Binding this site on superoxide reductase from Eubacteriales posed a mixed chemical problem. An exposed strand offered backbone hydrogen bonds, while the aromatic, aliphatic and charged side chains around it each needed a suitable partner.

Target sequence: MKFFKCNNDSLVVPVTKNFTSTDSLQSAEEITPNTVDAAEEKHKPVVTVSGKNVTVNVGSVAHPMTEEHSITSVILETQNGGQFKYLPHDSEPIVHFELGSSDQPIAAYAYCNLHGLWKVDID

Starting sequence of the 90-residue minibinder: SMNPLLEAYLARIREDGSPRIEVEDDSIIVRIGGYVVTFSYDPDDDSVQMVIEYEGEPDSGIEIFFRQLFADERFRDALRDFFRELRRQQ

Modelled complex:
Amino acid sequence: MKFFKCNNDSLVVPVTKNFTSTDSLQSAEEITPNTVDAAEEKHKPVVTVSGKNVTVNVGSVAHPMTEEHSITSVILETQNGGQFKYLPHDSEPIVHFELGSSDQPIAAYAYCNLHGLWKVDID
Amino acid sequence: SMNPLLEAYLARIREDGSPRIEVEDDSIIVRIGGYVVTFSYDPDDDSVQMVIEYEGEPDSGIEIFFRQLFADERFRDALRDFFRELRRQQ
Repeated sequence: MKFFKCNNDSLVVPVTKNFTSTDSLQSAEEITPNTVDAAEEKHKPVVTVSGKNVTVNVGSVAHPMTEEHSITSVILETQNGGQFKYLPHDSEPIVHFELGSSDQPIAAYAYCNLHGLWKVDID
Repeated sequence: SMNPLLEAYLARIREDGSPRIEVEDDSIIVRIGGYVVTFSYDPDDDSVQMVIEYEGEPDSGIEIFFRQLFADERFRDALRDFFRELRRQQ
């Protein structure tokens, strides 16, 4: 899964690796996960899988959630698609996902408005 | 009962026939081109979520459209406003 940041720094668009249409992303810059020098314990997602339930905490130490500094979105990449949740700045940095039938989790992502994109692979 | 802004966004989908749209208490389900796209609302934290699922070969045009749409804060605000109003009428 690829991620893009538009000229408006608040807009992050996740796309598939096979995306070939450039018209809708003309002004976007691709961002790479796990490249910002910041506290990994607050940014790397922690994933718990129980049956069809996938819980994503950001991170092993809860990330701050304020208007100025927050996890704004959490994304679950799956074999059959993806699940996308945007978080209010005054919520907890935790998301509960439910997998579809015959789907499998691949990776979880968290976007911090100050410290960029963070990824963990799901075994 | 659809939000006019959401209907305007969906009218811009040009690659497949008419979408089938179902509205439930806390979700909108869009079926188009082998995709099932679900927008859901959690009243406890006032958050919205999108689930994209497909059968067979994925169509990057449909997937990218919905991913771009959901990444737009104005669209997410419209979803929250719609679900808040729907709950207030109950």

In the starting design, binder strand 4 paired with the target backbone at N80, G82 and F84, and binder helix 2 lay along the target segment from L11 to L25. All structures and binding effects here were computed and would need confirming by experiment. Each mutant was built from and compared with the baseline, the best design up to that point. Edits always refer to the binder.

## Mutant 1: R76I

R76I replaced a helix 3 arginine that rested against target Y86. Predicted affinity fell sharply. The complex could not be modelled reliably, so the cause was uncertain, though isoleucine may have been too short to reach the ring.

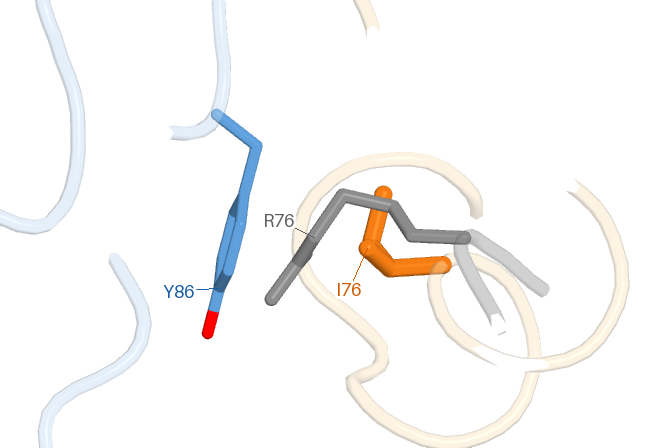
R76I near target Y86, with the old side chain in gray, the new one in orange and target residues in blue. These views use one predicted model apiece and draw its polar contacts as dashes; the text goes by what most predictions agree on, which may be fewer bonds.

## Mutant 2: D45Y

D45Y removed a loop aspartate that formed a salt bridge with target K85. The calculation strongly disfavored it. No dependable binding mode emerged, but a neutral tyrosine could not have supplied the same charge pairing.

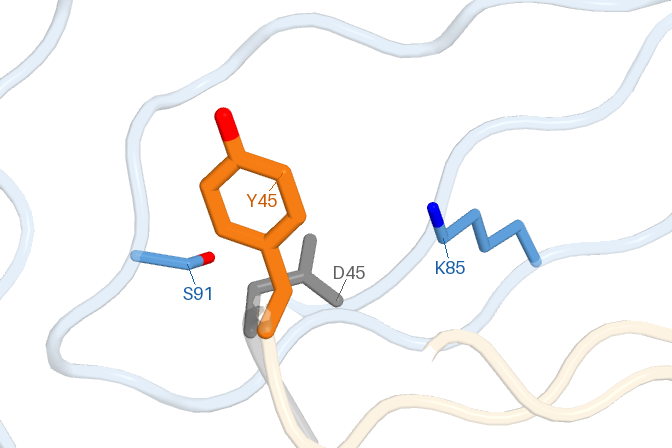
D45Y, laid onto the earlier design's pose, with target K85 and S91.

## Mutant 3: S47T+S60E

S47T+S60E changed a strand 4 serine that hydrogen-bonded to target K85 and touched P88, and a helix 2 serine with no steady partner. The pair was predicted to strengthen binding and became the baseline. T47 kept both contacts and added packing against K85, plausibly through its extra methyl group. E60 only grazed target T16, and binder Q68 lost its bond to the target S24 backbone. Neither edit could be credited alone.

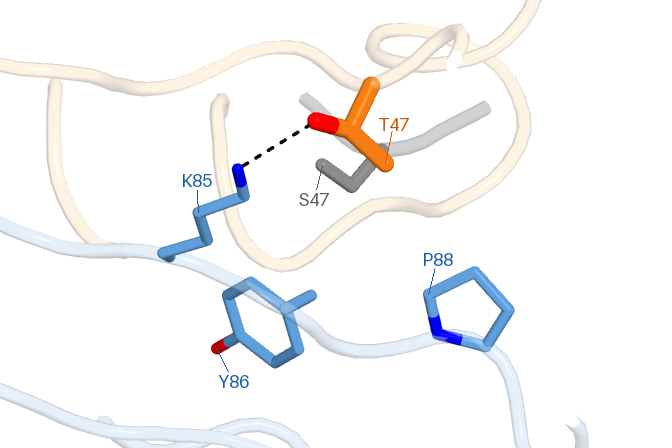
S47T with target K85, Y86 and P88.

## Mutant 4: Y54S+I64M

Y54S+I64M altered a strand 4 tyrosine, which paired with the target N80 backbone and lay against N80 and G81, and a helix 2 isoleucine touching target F19. The mutant ranked far lower. Its placement was too uncertain to show which edit was responsible.

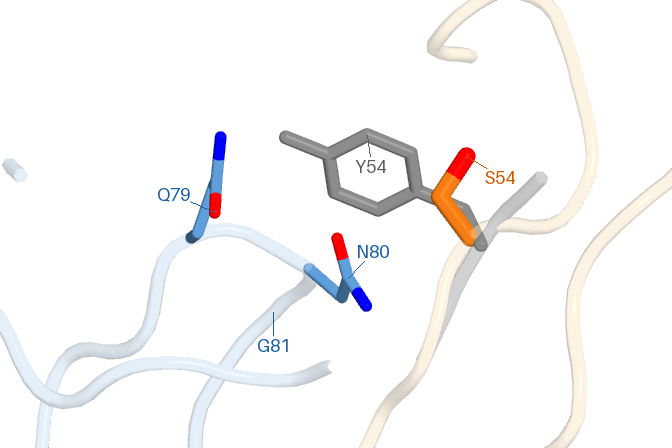
Y54S, laid onto the earlier design's pose, with target Q79, N80 and G81.

## Mutant 5: Y54N+R76Y

Y54N+R76Y replaced the same tyrosine beside target N80 and G81, along with the arginine on target Y86. Binding was predicted to weaken greatly. Again no reliable complex was obtained, and either substitution could have removed useful packing.

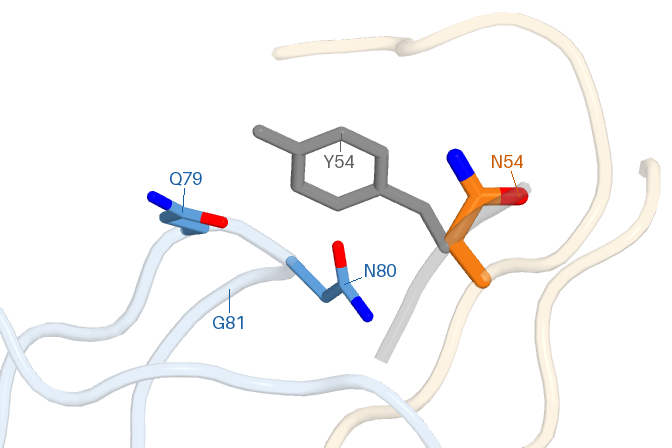
Y54N with target Q79, N80 and G81.

## Mutant 6: R67H

R67H exchanged a helix 2 arginine that, in this baseline, contacted target M1 and F84. Predicted affinity rose substantially, and the edit was carried forward. H67 nestled against target V12, V13 and F84 and hydrogen-bonded to the V13 backbone. A compact polar ring probably suited this hydrophobic patch with its exposed backbone. Among other shifts, binder Q49 gained a bond to the target H96 backbone, and binder Y54 moved its packing from target N80 and G81 to T16.

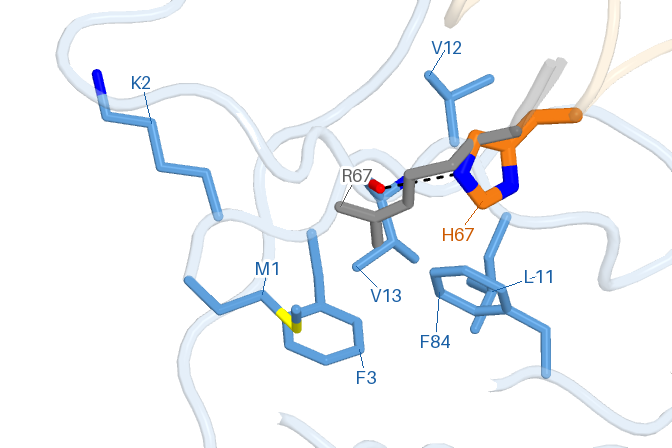
R67H with target M1, V12, V13 and F84.

## Mutant 7: H67F

H67F substituted a nonpolar ring for the histidine bonded to target V13. The mutant ranked lower. F67 still touched target V12, V13 and F84 but could not form the hydrogen bond, suggesting that packing was only part of histidine's contribution.

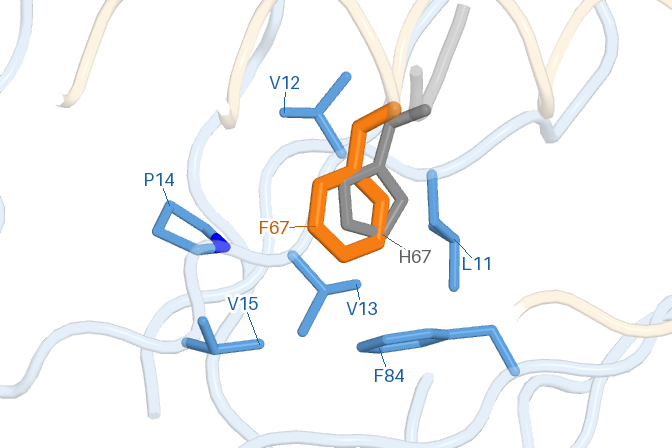
H67F with target V12, V13 and F84.

## Mutant 8: Y35G+R76I

Y35G+R76I removed a strand 3 tyrosine touching target T16 and the arginine on target Y86. Together they were predicted to impair binding severely. Neither new residue held a steady target contact. R76I had already been costly alone, so the glycine's share was unclear.

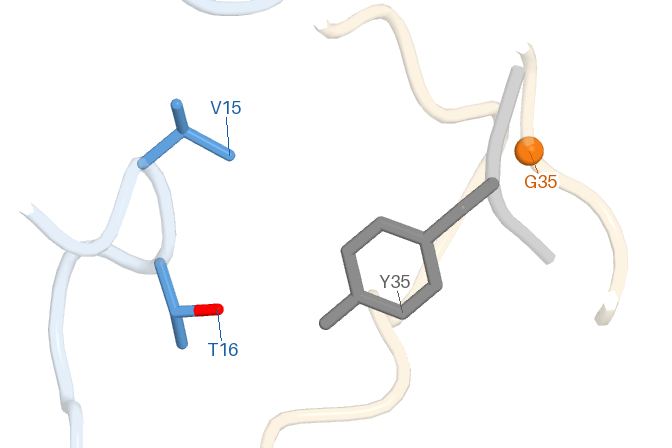
Y35G with target V15 and T16.

## Mutant 9: E60D

E60D shortened a glutamate that by now lay against target F19 and T20 and hydrogen-bonded to T20. Predicted affinity was essentially unchanged, and E60 was retained. D60 kept the F19 contact and bonded to the target S21 backbone instead, so this loop apparently offered alternative polar partners.

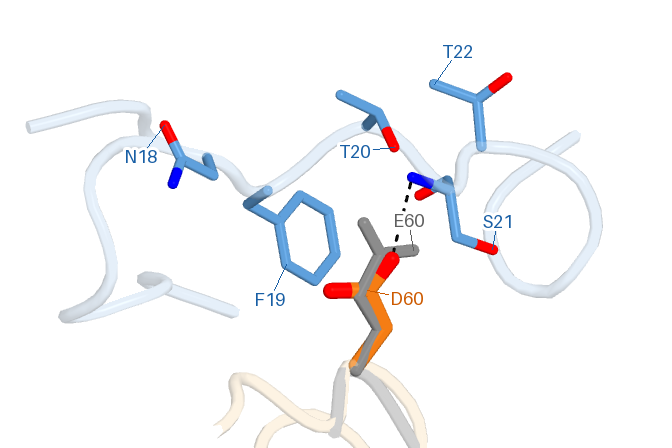
E60D with target F19, T20 and S21.

## Mutant 10: Y35L+V51R

Y35L+V51R changed the tyrosine on target T16 and a strand 4 valine against target Q83. The mutant ranked about level with the baseline and was not adopted. L35 lost steady contact, while R51 kept Q83 and bonded to the target E98 backbone. The effects may have cancelled, or both may have been small.

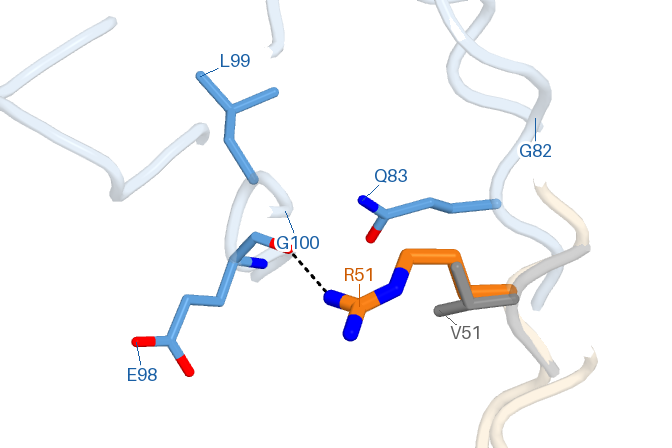
V51R with target Q83 and E98.

## Mutant 11: H67K

H67K put a flexible, charged chain in place of the ring against target V12, V13 and F84. It was heavily disfavored by the calculation. K67 kept F84 but touched and bonded to target P14, leaving both valines. That new bond apparently did not compensate for the lost fit.

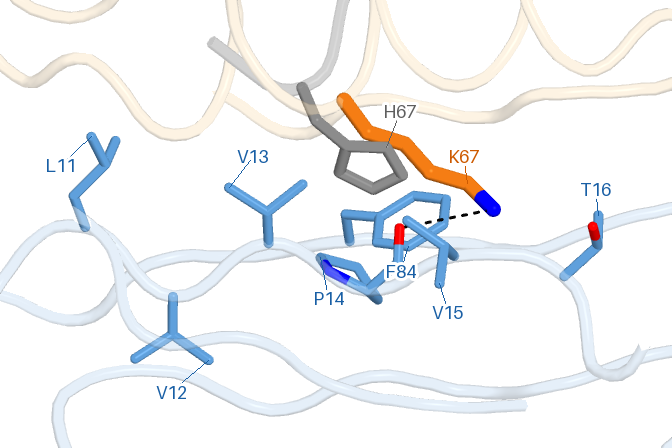
H67K with target V12, V13, P14 and F84.

## Mutant 12: M50Y+E60M

M50Y+E60M altered a strand 4 methionine that met target F84 through both backbone pairing and packing, and the glutamate bonded to target T20. Predicted affinity dropped steeply. Y50 preserved the F84 contacts, whereas M60 lay against target P14 and F19 without hydrogen bonds. Lost polar contacts, added bulk at position 50, or both could have been responsible.

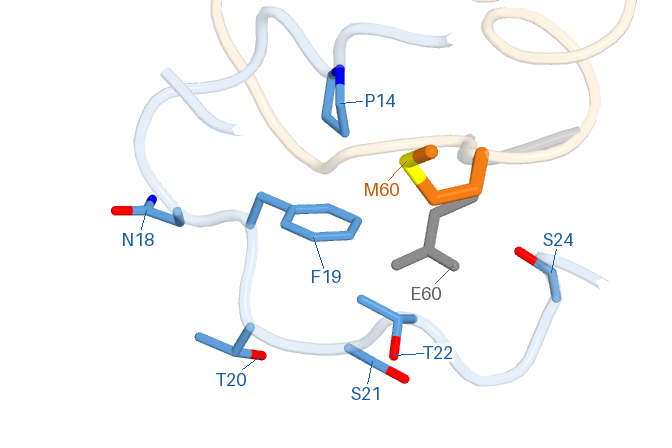
E60M with target P14, F19 and T20.

## Mutant 13: Y35F+R76W

Y35F+R76W replaced the residues touching target T16 and Y86, respectively. A large weakening of binding was predicted. Both contacts survived and F35 also reached target V15, but the binder shifted, losing its bonds to the target H96 and T20 backbones. The bulky tryptophan may have displaced it, although the missing hydroxyl could also have mattered.

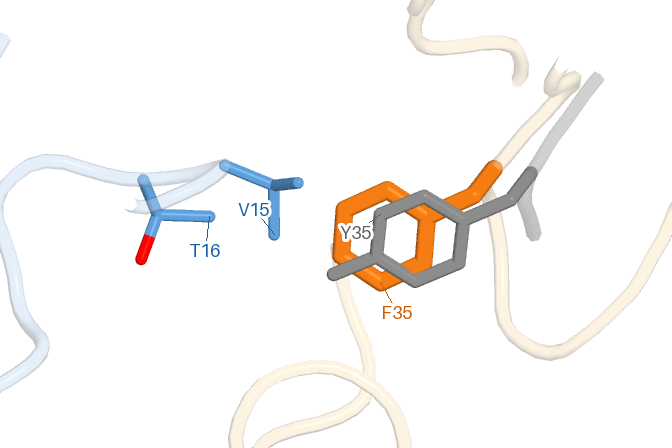
Y35F with target V15 and T16.

## Mutant 14: V48Y+H67I

V48Y+H67I changed a strand 4 valine that only brushed target K85, and the histidine bonded to target V13. This mutant ranked far below the baseline. Y48 gained backbone pairing and packing with target Y86, but binder D45 and T47 lost hold of K85. I67 lacked both the V13 bond and contact with target F84. Either set of losses could have contributed.

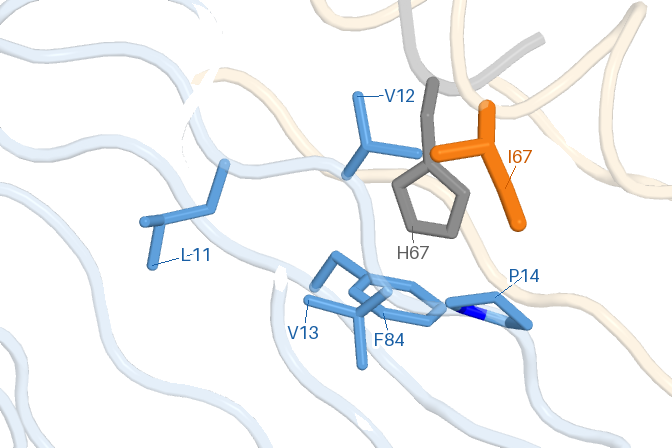
H67I with target V12, V13, P14 and F84.

## Mutant 15: M50I

M50I introduced a branched side chain where methionine lay against target F84. Predicted affinity fell markedly. I50 kept the same packing and backbone pairing, so its own contacts did not explain the result. Binder Q49 lost its bond to target H96, perhaps reflecting a subtle change in how the strand sat.

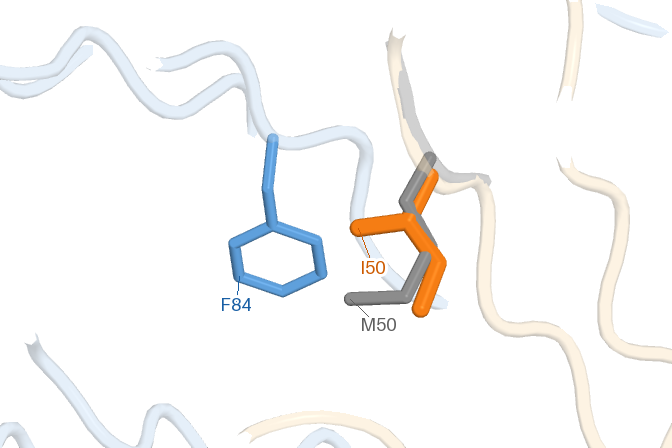
M50I with target F84.

## Mutant 16: Q68L

Q68L replaced a helix 2 glutamine in marginal contact with target S24. The calculation showed no clear preference, and Q68 stayed. L68 reached target V12, but this extra hydrophobic contact seemed to add little.

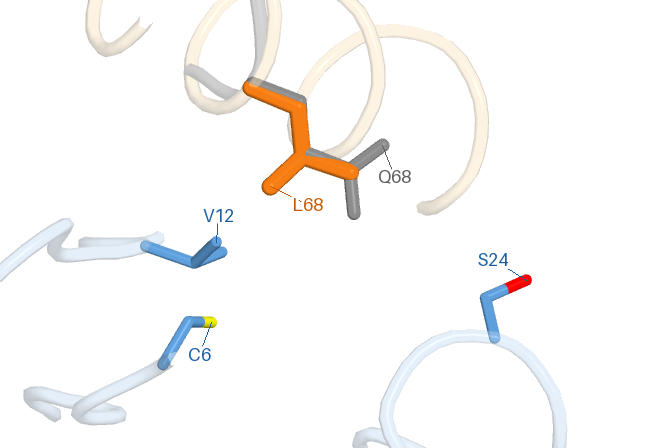
Q68L with target C6, V12 and S24.

## Mutant 17: H67Y

H67Y enlarged the ring seated against target V12, V13 and F84. It was predicted to impair binding greatly. Y67 touched target V13, P14, V15 and F84, giving up V12 and the V13 hydrogen bond. Its hydroxyl probably lay too far out to stand in for a histidine nitrogen.

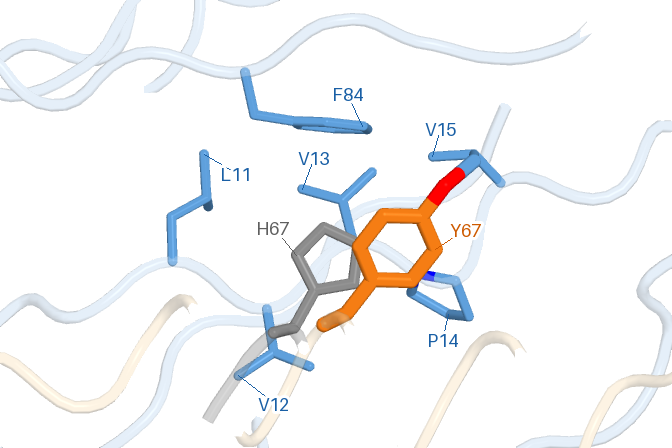
H67Y with target V12, V13, P14, V15 and F84.

## Mutant 18: V48Y+Q49N

V48Y+Q49N changed strand 4 neighbors, the valine grazing target K85 and the glutamine that lay against K85 and bonded to target H96. The pair was disfavored by the calculation. Y48 again paired with target Y86, and N49 bonded to K85 instead of H96. As in the earlier V48Y mutant, binder D45 and T47 lost their bonds to K85, hinting that the tyrosine disturbed this cluster.

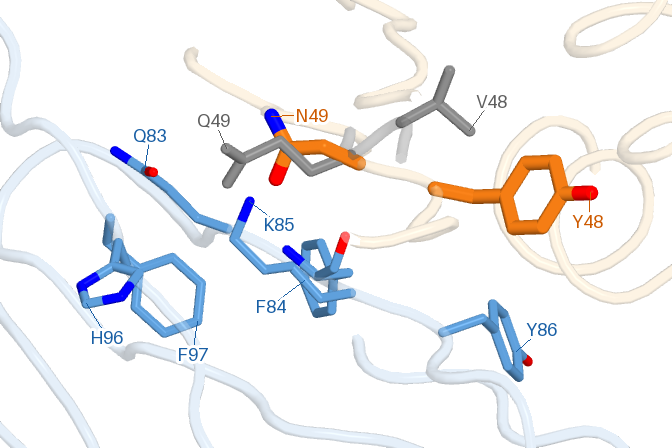
V48Y+Q49N with target K85, Y86 and H96.

## Mutant 19: Q49V+H67W

Q49V+H67W replaced the residues bonded to the target H96 and V13 backbones. Predicted affinity fell. W67 reproduced histidine's packing and hydrogen bond, while V49 touched target F97 and lost K85 and H96. The cost may have come from position 49 or from tryptophan's bulk.

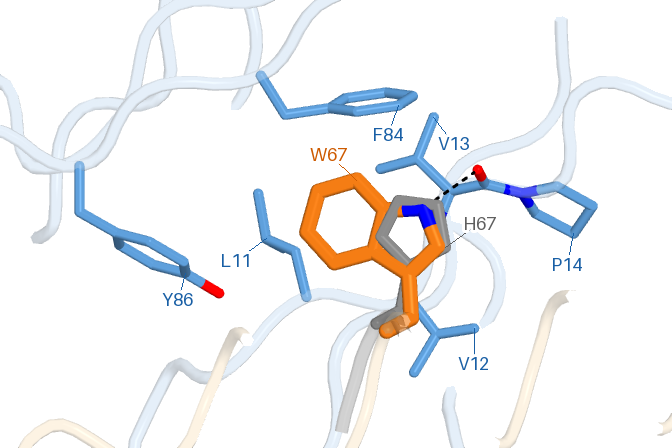
H67W with target V12, V13 and F84.

## The best design and what the target favored

The best design was mutant 6, which carried S47T+S60E+R67H and ranked far higher than the start, with a confidently predicted interface.

Final sequence: SMNPLLEAYLARIREDGSPRIEVEDDSIIVRIGGYVVTFSYDPDDDTVQMVIEYEGEPDEGIEIFFHQLFADERFRDALRDFFRELRRQQ

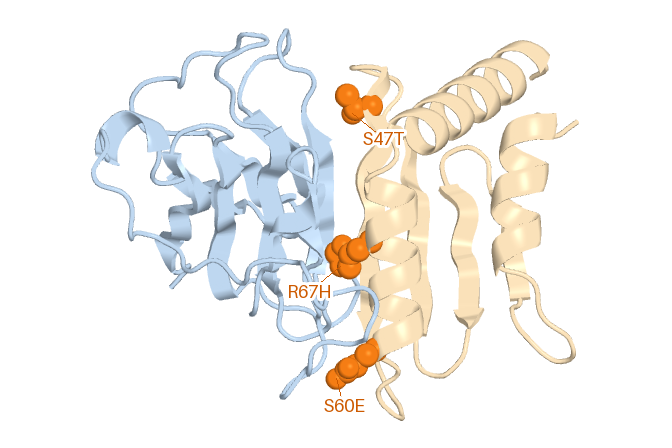
The final complex, with the target in pale blue, the binder in pale orange and side chains that differ from the start as orange spheres.

The predictions favored a binder strand that paired through M50, I52 and Y54 with target F84, G82 and N80. Beside it, they favored an acidic D45 and polar T47 and Q49 around target K85, with Q49 long enough to reach the H96 backbone. The clearest preference was for histidine at binder position 67, a small ring able to pack against target V12, V13 and F84 while bonding to the backbone. Either acid served at position 60, unbranched methionine was preferred at 50, and arginine at 76 was the best partner tried for target Y86.

The calculations argued against other rings or flexible cations at position 67, isoleucine at 50 or 76, and tyrosine at 45. Replacing Y54 or placing tyrosine at 48 also looked unfavorable, though only in paired edits. Added contacts alone did not reliably raise predicted affinity, and the favored designs combined close packing with well-placed hydrogen bonds.